The starting design was an antibody Fv that sat against a largely helical surface of ribonuclease Z from a Flavobacteriales bacterium.

Target sequence: MKIEHSENFVIVKKDTNQLENFIISLETKINNQLRDKNMIIDLLDFSELTSDLLKLFLKLIVICQKSNNSFVIVNNHINLNEVSDEMMVVPTIQEAKDIVEMEIIERELGM

Starting Fv: VH: QVQLLESGAVLARPGTSVKISCKASGFTFSYSTIHWVKQRPGQGLEWIGGNNLFFGIIMYDPKFQGRVTITADTSTSTVFMELSSLRSEDTAVYYCARSAGFRLAYWGQGTLVTVSS VL: DIQMTQSPSSLSASVGDRVTITCKASQDIDKLLSWYQQKPEKAPKSLIYYADLLADGVPSRFSGSGSGTDYTLTISSLQPEDFATYYCLQSLERPYTFGGGTKVEIK

The predicted pose of the binder on its target:
Amino acid sequence: MKIEHSENFVIVKKDTNQLENFIISLETKINNQLRDKNMIIDLLDFSELTSDLLKLFLKLIVICQKSNNSFVIVNNHINLNEVSDEMMVVPTIQEAKDIVEMEIIERELGM
Amino acid sequence: QVQLLESGAVLARPGTSVKISCKASGFTFSYSTIHWVKQRPGQGLEWIGGNNLFFGIIMYDPKFQGRVTITADTSTSTVFMELSSLRSEDTAVYYCARSAGFRLAYWGQGTLVTVSS
Amino acid sequence: DIQMTQSPSSLSASVGDRVTITCKASQDIDKLLSWYQQKPEKAPKSLIYYADLLADGVPSRFSGSGSGTDYTLTISSLQPEDFATYYCLQSLERPYTFGGGTKVEIK
């Protein structure tokens, strides 16, 4: 996986062929090196992504929510009508950044 | 603080329509999903539908589709549910609720709709 | 549609009792299950989400467990304020569906 650090978030890009191995590695980092970070997960190169495969992220989303951190997935192939309402999936990195910034502001205002 | 304030109780005749409002405050309205839940007197809870305001996706339980219209007015931070062709079984309390964190985290006080037979 | 079968429909218990309420889904719901408490003439209140996580401000005597199709709400030591009706909700697939409810009454 490739990790890009910014002031308010990290961008994690999947660069392996096995989604399950990416999830295991990501969980390890979220519990350690990336603890308490707002997360943008770049899946733009994963054209096979389905709503069933997205469910593999649920545990990670919950971990981030408990620590009051954002978790935004980036993919432009999936049908948003098929995505669980619990997940934030957007088609571009810029939209993911905008959502993270909005959520930071809402947390600061006690929302 | 998050608040959902619903419109007042309604007495309606069969075959007419009712429109219930849910005014939201204390959160970014356009980044939320507002759901509608029915509860008949002495009965359980039943999901009617919702409005994912961020994606503009309106959802309905098929049992209500065709008689329920869910809309929103972003300028007033208000979601609406209109139920048409009222029947006696539509007598119920109607809740709006905001989802957050894998649950219906915030609820309105409920709107009693009574359909006279 | 995913059907939620909640049991029992009612129970009587004394203060201090351990109370267990179950919900069974007609298919795997991937822990996308939440629990609600409702007192008479009040809106429901969120207790548990993601099958086993406590909502903010909920007393630790409440706990949830389960995965797949079988889910449980437990009250470890029932208090006077816990007499209410409890509902589960699956939110994996639309339409979202509630269990039928469990009324917990004073014995």
């Amino acid at each position: 996986m490739k990790i890009e650090h910014s002031e308010n978030f990290v961008i994690v890009k999947k660069d392996t062929n096995q989604l399950e191995n990416f999830i295991i590695s990501l969980e390890t980092k979220i519990n350690n090196q990336l603890r308490d970070k707002n997360m943008i997960i770049d899946l733009l190169d994963f054209s096979e992504l389905t709503s069933d495969l997205l469910k593999l992220f649920l545990k990670l989303i919950v971990i981030c929510q408990k620590s009051n951190n954002s978790f935004v997935i980036v993919n432009n192939h999936i049908n948003l009508n098929e995505v669980s309402d619990e997940m934030m999936v957007v088609p571009t990195i810029q939209e993911a950044k905008d959502i993270v910034e909005m959520e930071i502001i809402e947390r600061e205002l006690g929302m | 603080q998050v608040q959902l304030l619903e419109s007042g109780a309604v007495l309606a005749r069969p075959g007419t329509s009712v429109k219930i409002s849910c005014k939201a405050s204390g959160f970014t309205f356009s980044y939320s999903t507002i759901h509608w839940v029915k509860q008949r007197p002495g009965q359980g809870l039943e999901w009617i539908g919702g409005n994912n305001l961020f994606f503009g996706i309106i959802m309905y339980d098929p049992k209500f589709q065709g008689r329920v219209t869910i809309t929103a007015d972003t300028s007033t931070s208000t979601v609406f549910m209109e139920l048409s062709s009222l029947r006696s079984e539509d007598t119920a309390v109607y809740y709006c609720a905001r989802s957050a964190g894998f649950r219906l985290a915030y609820w309105g006080q409920g709107t009693l709709v009574t359909v006279s037979s | 549609d995913i059907q939620m079968t909640q049991s029992p429909s009612s129970l009587s218990a004394s203060v201090g009792d351990r109370v267990t309420i179950t919900c069974k889904a007609s298919q795997d719901i991937d822990k996308l299950l939440s629990w609600y408490q409702q007192k008479p003439e009040k809106a429901p209140k969120s207790l548990i989400y993601y099958a086993d996580l406590l909502a903010d401000g909920v007393p630790s005597r409440f706990s949830g467990s389960g995965s797949g199709t079988d889910y449980t709400l437990t009250i470890s030591s029932l208090q006077p304020e816990d007499f209410a009706t409890y509902y589960c909700l699956q939110s994996l697939e639309r339409p979202y569906t509630f269990g039928g409810g469990t009324k917990v009454e004073i014995k």

All that is said here about structures and outcomes comes from computation, not measurement. Numbering is sequential along each chain. Binder residues are marked VH or VL, and unmarked residues are the target's.

CDR-H1 lay along the helix bearing Met102 and Glu106, while VH Phe54 and VH Phe55 of CDR-H2 covered a hydrophobic patch formed by Leu80, Met88 and Ile99. VH Phe102 of CDR-H3 rested against Leu58, Ile61, Val62, Gln65 and Glu86. The VL loops followed the helix from Lys55 to Lys66 and also reached the acidic loop containing Asp85. This design was the first reference, and each candidate was built on and compared with the reference of the moment.

## Candidate 1: VL 96

Histidine in place of VL Tyr96, in CDR-L3, ranked better. Tyrosine had hydrogen-bonded to Asp85; histidine kept that bond and also packed against the residue, suggesting that the smaller polar ring fitted the loop more closely. Elsewhere, VH Arg98 gained a salt bridge with Glu106, although VH Phe102 lost its backbone hydrogen bond to Glu86. This candidate became the reference.

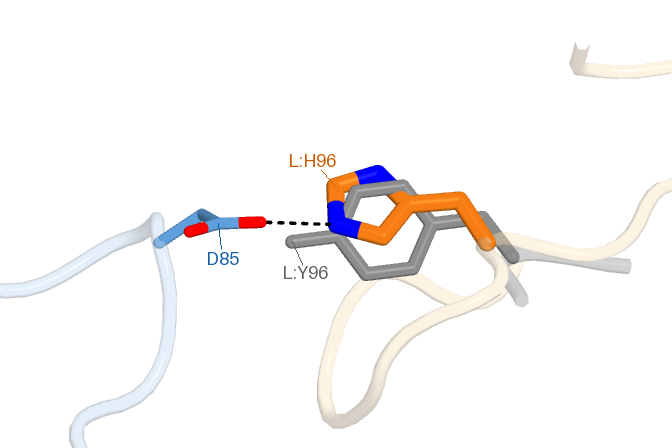
Histidine (orange) in place of VL Tyr96 (gray), with the target's Asp85 (blue). Here and below, any dashes link polar atoms that lie close in one sampled model; the description keeps to bonds found in a majority of the models.

## Candidate 2: VL 53

Isoleucine in place of VL Leu53, in CDR-L2, was predicted to be neutral. Both isomers lay against Lys66, a contact apparently indifferent to where the side chain branched. The reference stayed the same.

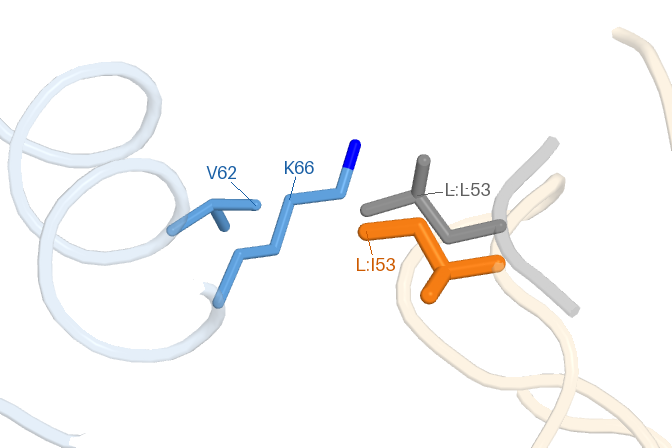
Isoleucine in place of VL Leu53, with Val62 and Lys66.

## Candidate 3: VH 31, VL 53 and VL 91

Arginine in place of VH Tyr31, asparagine in place of VL Leu53 and glutamate in place of VL Ser91 left the ranking about level. The arginine gave up tyrosine's packing on Ile99 but formed salt bridges with Glu103 and Glu106, and the asparagine added a hydrogen bond to Lys66. The glutamate, however, put a negative charge beside Glu86, where serine had made a hydrogen bond. Gains and losses may have cancelled, and none of the changes was kept.

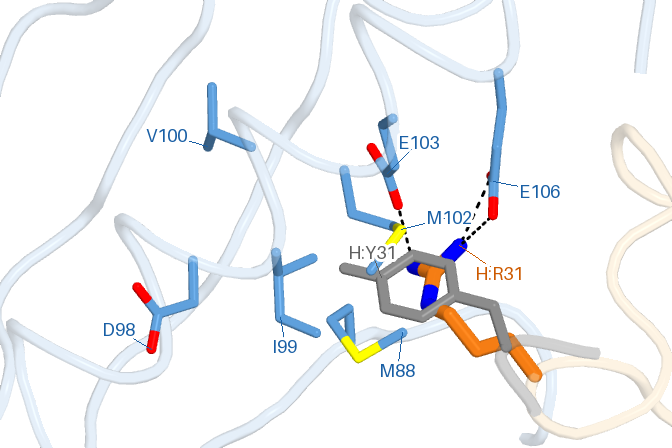
Arginine in place of VH Tyr31, with Ile99, Met102, Glu103 and Glu106.

## Candidate 4: VH 98 and VL 50

With lysine in place of VH Arg98 and methionine in place of VL Tyr50, predicted affinity decreased. Although still positive, the shorter lysine did not maintain arginine's salt bridge with Glu106. Methionine touched Val62 as tyrosine had, but VH Phe102 lost contact with that residue. Either change could have been responsible, and both were dropped.

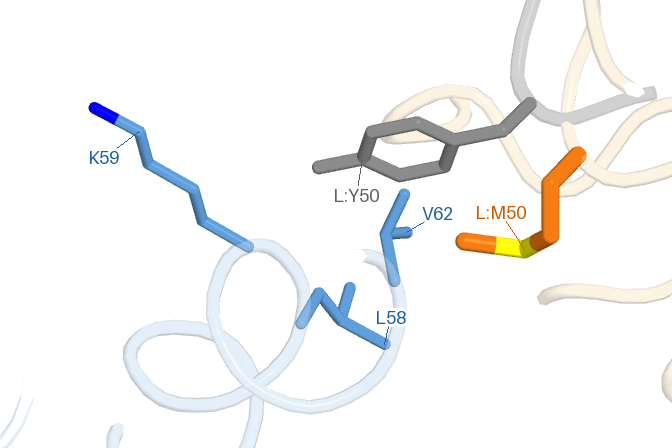
Methionine in place of VL Tyr50, with Leu58, Lys59 and Val62.

## Candidate 5: VH 101 and VL 32

Glutamate in place of VH Gly101, together with phenylalanine in place of VL Leu32, was strongly disfavored by the calculation. The glutamate only grazed Gln65 and Asn68, and the neighboring salt bridge from VH Arg98 to Glu106 disappeared. Leucine had touched both Leu58 and Glu86, whereas phenylalanine kept only Leu58. Both changes added bulk, which this region may not have accommodated.

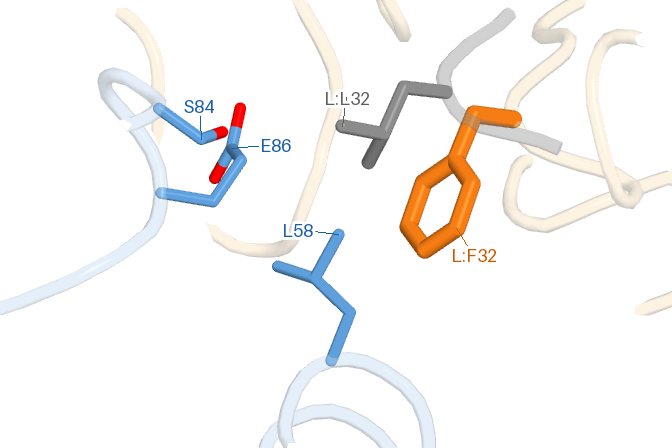
Phenylalanine in place of VL Leu32, with Leu58, Ser84 and Glu86.

## Candidate 6: VH 31 and VL 94

Computed binding went down sharply with proline in place of VH Tyr31 and glutamate in place of VL Arg94. Proline touched Met88 and Ile99 but left Met102 and Glu103, and nearby VH Thr28 lost its hold on the same helix. The charge reversal in CDR-L3 removed the salt bridge with Asp85. A constrained CDR-H1 backbone and an acid facing an acidic loop were both plausible causes.

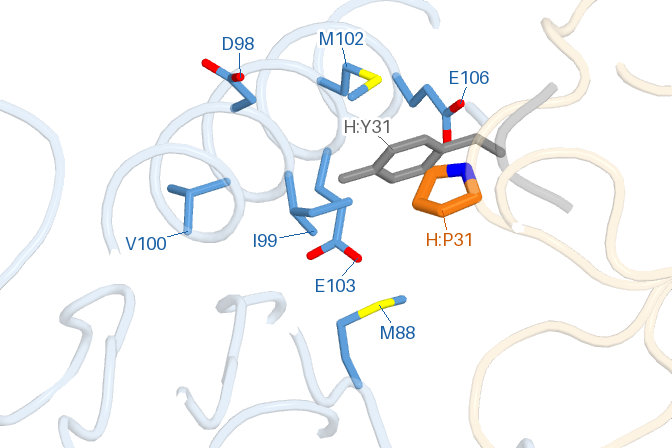
Proline in place of VH Tyr31, with Met88, Ile99, Met102 and Glu103.

## Candidate 7: VH 55, VH 57 and VL 96

A candidate with isoleucine in place of VH Phe55, methionine in place of VH Ile57 and arginine in place of VL His96 ranked worse. Phenylalanine had spanned Leu80, Met88 and Val90, but the smaller isoleucine reached only Leu80. Methionine settled against Asn81, and arginine formed salt bridges with Asp85 and Glu86. The new ion pairs may not have repaid the lost hydrophobic cover.

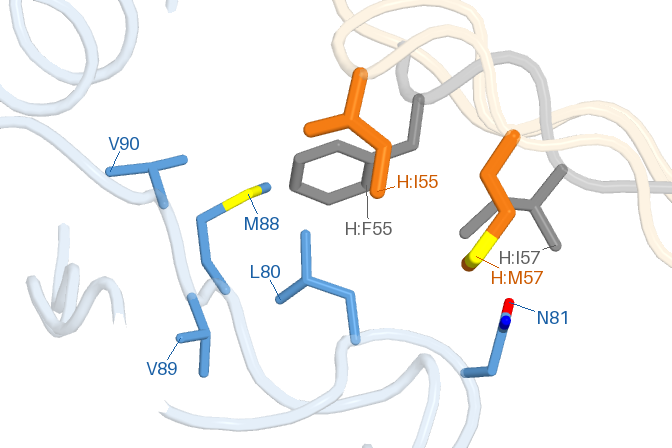
Isoleucine and methionine in place of VH Phe55 and VH Ile57, with Leu80, Asn81, Met88 and Val90.

## Candidate 8: VL 50 and VL 94

Phenylalanine in place of VL Tyr50 and lysine in place of VL Arg94 were together predicted to be deleterious. The direct contacts did not explain this: phenylalanine kept Val62 and added Leu58, and lysine still paired with Asp85. The cost may have been indirect, since VL Leu32 and VL Ser91 stopped packing against Glu86 and VL Leu92 lost its backbone hydrogen bond to Ser84.

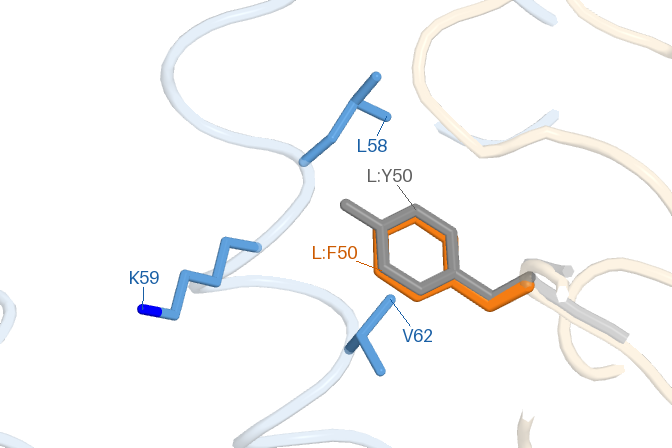
Phenylalanine in place of VL Tyr50, with Leu58, Lys59 and Val62.

## Candidate 9: VH 31

Valine in place of VH Tyr31 made little difference to predicted affinity. Of tyrosine's partners Ile99, Met102 and Glu103, valine retained only Met102. The ring's wider reach thus seemed dispensable in this setting, but valine offered no advantage and was not adopted.

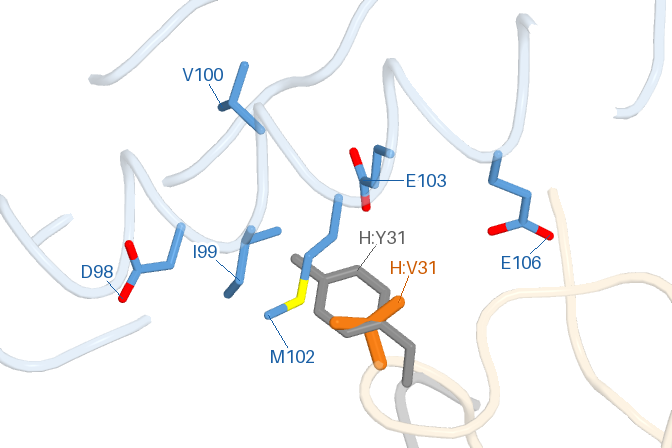
Valine in place of VH Tyr31, with Ile99, Met102 and Glu103.

## Candidate 10: VH 27 and VH 28

With leucine in place of VH Phe27 and isoleucine in place of VH Thr28, predicted affinity increased. The leucine, like the phenylalanine, only brushed Glu106. The isoleucine kept threonine's contact with Met102 and its backbone hydrogen bond to Glu106, and added packing against Ile105 and Glu106. VH Tyr106 also reached Met111. Fuller nonpolar cover of the helix was a likely explanation, although the changes were not separated. Both entered the new reference.

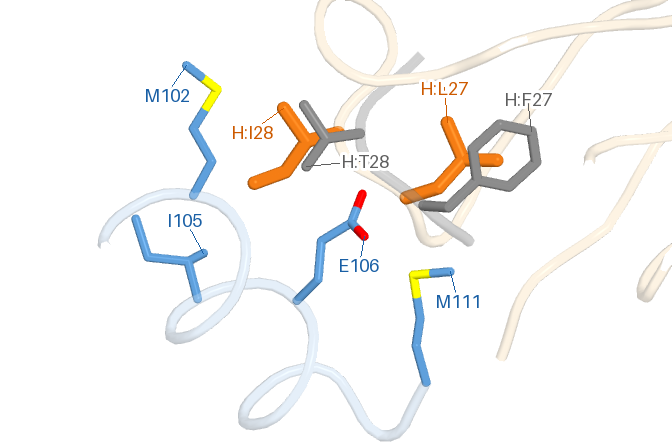
Leucine and isoleucine in place of VH Phe27 and VH Thr28, with Met102, Ile105, Glu106 and Met111.

## Candidate 11: VL 53

Isoleucine in place of VL Leu53, now on the updated reference, again ranked about the same. The contact with Lys66 persisted, while the distant one between VH Tyr106 and Met111 lapsed without evident cost. Leucine remained in the reference.

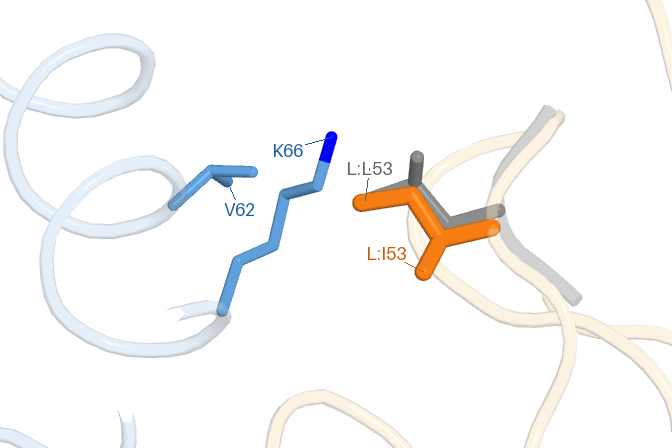
Isoleucine in place of VL Leu53, with Val62 and Lys66.

## Candidate 12: VL 91

Lysine in place of VL Ser91 was disfavored by the calculation. It replaced serine's hydrogen bond and packing at Glu86 with a salt bridge, but VL Leu92 lost its backbone bond to Ser84 and VL His96 no longer packed against Asp85. The long side chain probably disturbed the fit of CDR-L3, so a complementary charge was not enough.

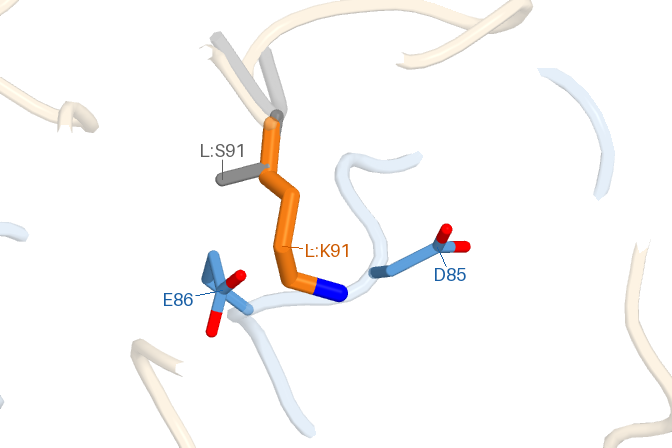
Lysine in place of VL Ser91, with Asp85 and Glu86.

## Candidate 13: VH 28

Arginine in place of VH Ile28 ranked far worse. It formed a salt bridge with Glu106 and touched Met111, but gave up Met102, Ile105 and the backbone hydrogen bond. VH Tyr31 also lost contact with Met88 and Glu103. Because this was a single change, it argued strongly that the site preferred compact packing to an exposed ion pair.

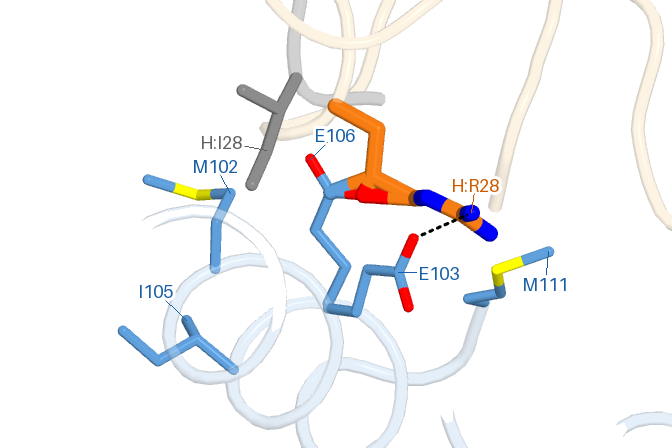
Arginine in place of VH Ile28, with Met102, Ile105, Glu106 and Met111.

## Candidate 14: VH 28 and VH 57

Computed binding went down with threonine in place of VH Ile28 and leucine in place of VH Ile57. The restored threonine added a hydrogen bond to Glu106 but did not reach Ile105, and VH Tyr31 again lost Met88 and Glu103. Both residues at VH 57 merely skimmed Asn81. The loss therefore probably arose at VH 28, supporting isoleucine's part in the earlier improvement.

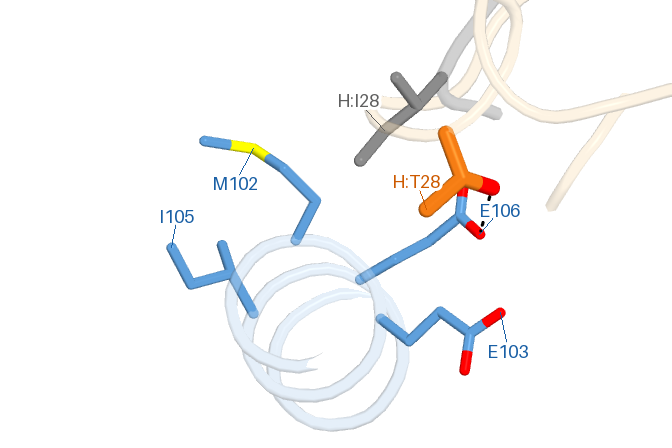
Threonine in place of VH Ile28, with Met102, Ile105 and Glu106.

## Candidate 15: VL 32, VL 50 and VL 91

Tyrosine in place of VL Leu32, methionine in place of VL Tyr50 and histidine in place of VL Ser91 were jointly predicted to be highly deleterious. The new tyrosine kept Leu58 but lost Glu86, the methionine left Val62, and the salt bridge from VL Asp30 to Lys55 broke. Histidine preserved serine's contacts with Glu86. Two larger rings near that residue may have crowded the interface, though no single change could be blamed.

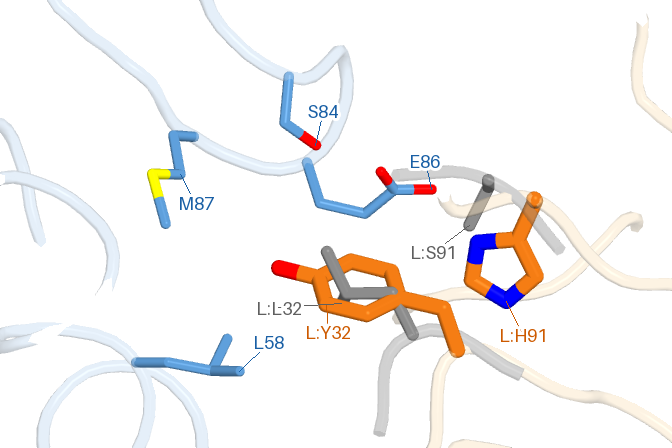
Tyrosine and histidine in place of VL Leu32 and VL Ser91, with Leu58, Ser84 and Glu86.

## Candidate 16: VH 31, VL 32 and VL 91

Predicted affinity decreased steeply with arginine in place of VH Tyr31, phenylalanine in place of VL Leu32 and aspartate in place of VL Ser91. Arginine paired with Glu103 and Glu106 but abandoned Met88 and Ile99, and VH Ile28 slipped off Met102 and Ile105. Aspartate set a like charge beside Glu86, which phenylalanine again failed to touch. Similar changes at VH 31 and VL 91 had been tolerated in candidate 3, so suspicion fell on the aromatic residue at VL 32 and the disturbed packing of VH Ile28.

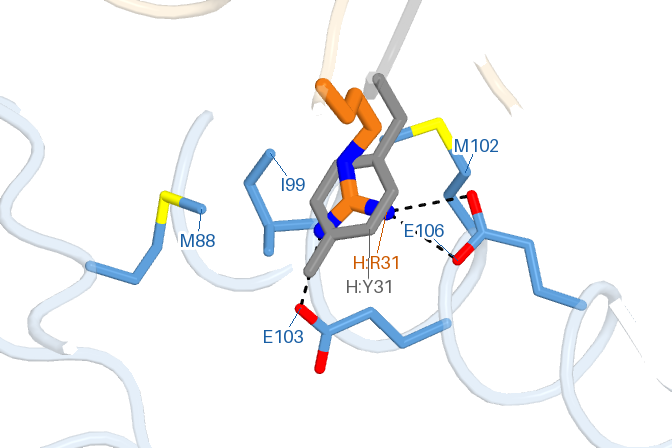
Arginine in place of VH Tyr31, with Met88, Ile99, Glu103 and Glu106.

## Candidate 17: VL 30, VL 49 and VL 53

Tyrosine in place of VL Asp30, phenylalanine in place of VL Tyr49 and isoleucine in place of VL Leu53 were favored by the calculation. The new tyrosine exchanged a salt bridge with Lys55 for packing, plausibly against the lysine's hydrocarbon stem. The framework phenylalanine made slight contact with Gln65, where tyrosine had no lasting partner, and isoleucine stayed on Lys66. Since that isoleucine had twice been neutral alone, the gain probably came from VL 30, VL 49 or both. All three changes were kept.

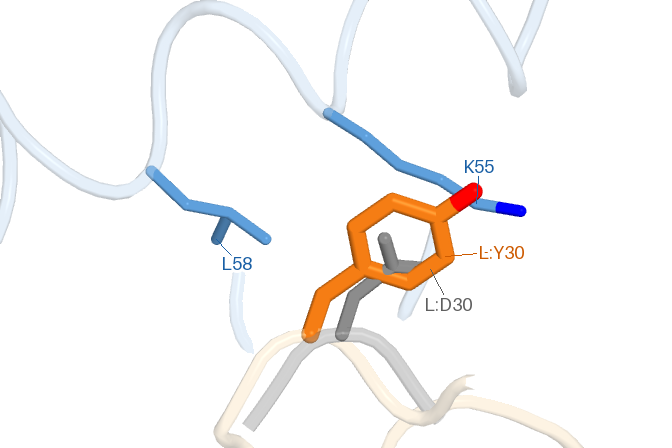
Tyrosine in place of VL Asp30, with Lys55 and Leu58.

## The resulting design

Candidate 17 was the best design overall, ranking far better than the start, with a confidently predicted interface. It carried the new residues VH Leu27, VH Ile28, VL Tyr30, VL Phe49, VL Ile53 and VL His96.

Final Fv: VH: QVQLLESGAVLARPGTSVKISCKASGLIFSYSTIHWVKQRPGQGLEWIGGNNLFFGIIMYDPKFQGRVTITADTSTSTVFMELSSLRSEDTAVYYCARSAGFRLAYWGQGTLVTVSS VL: DIQMTQSPSSLSASVGDRVTITCKASQDIYKLLSWYQQKPEKAPKSLIFYADILADGVPSRFSGSGSGTDYTLTISSLQPEDFATYYCLQSLERPHTFGGGTKVEIK

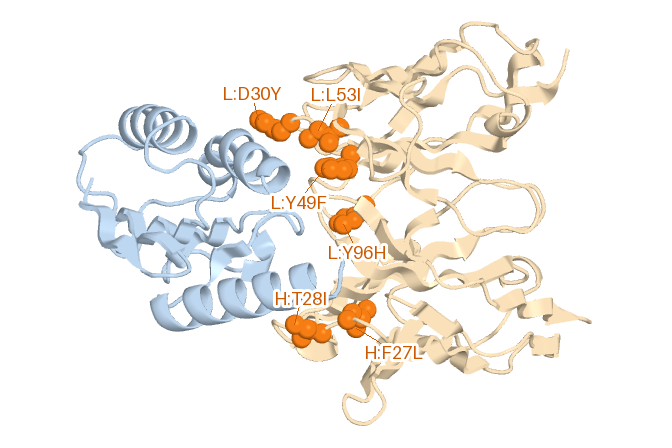
The final complex, with the target in pale blue, the binder in pale orange and side chains that differ from the start as orange spheres.

The predictions favored broad nonpolar cover of the target's helices and hydrophobic patch: isoleucine at VH 28 against Met102 and Ile105, and phenylalanine at VH 55 across Leu80, Met88 and Val90. The best design also kept VH Phe102 and VL Tyr50 on Val62 and placed tyrosine at VL 30 against Lys55. VH 31 and VL 53 tolerated some variation.

At the acidic sites, the calculations favored histidine at VL 96 for Asp85 and the small serine at VL 91 for Glu86. Arginines at VL 94 and VH 98 paired with Asp85 and Glu106, and candidates replacing them ranked worse, though always alongside another change.

The predictions argued against long, positively charged side chains at VH 28 and VL 91, even where these formed salt bridges. With less certainty, they also argued against an aromatic ring at VL 32 and against replacing tyrosine at VL 50. On this target, a new ion pair was generally not predicted to be worth the close packing it displaced.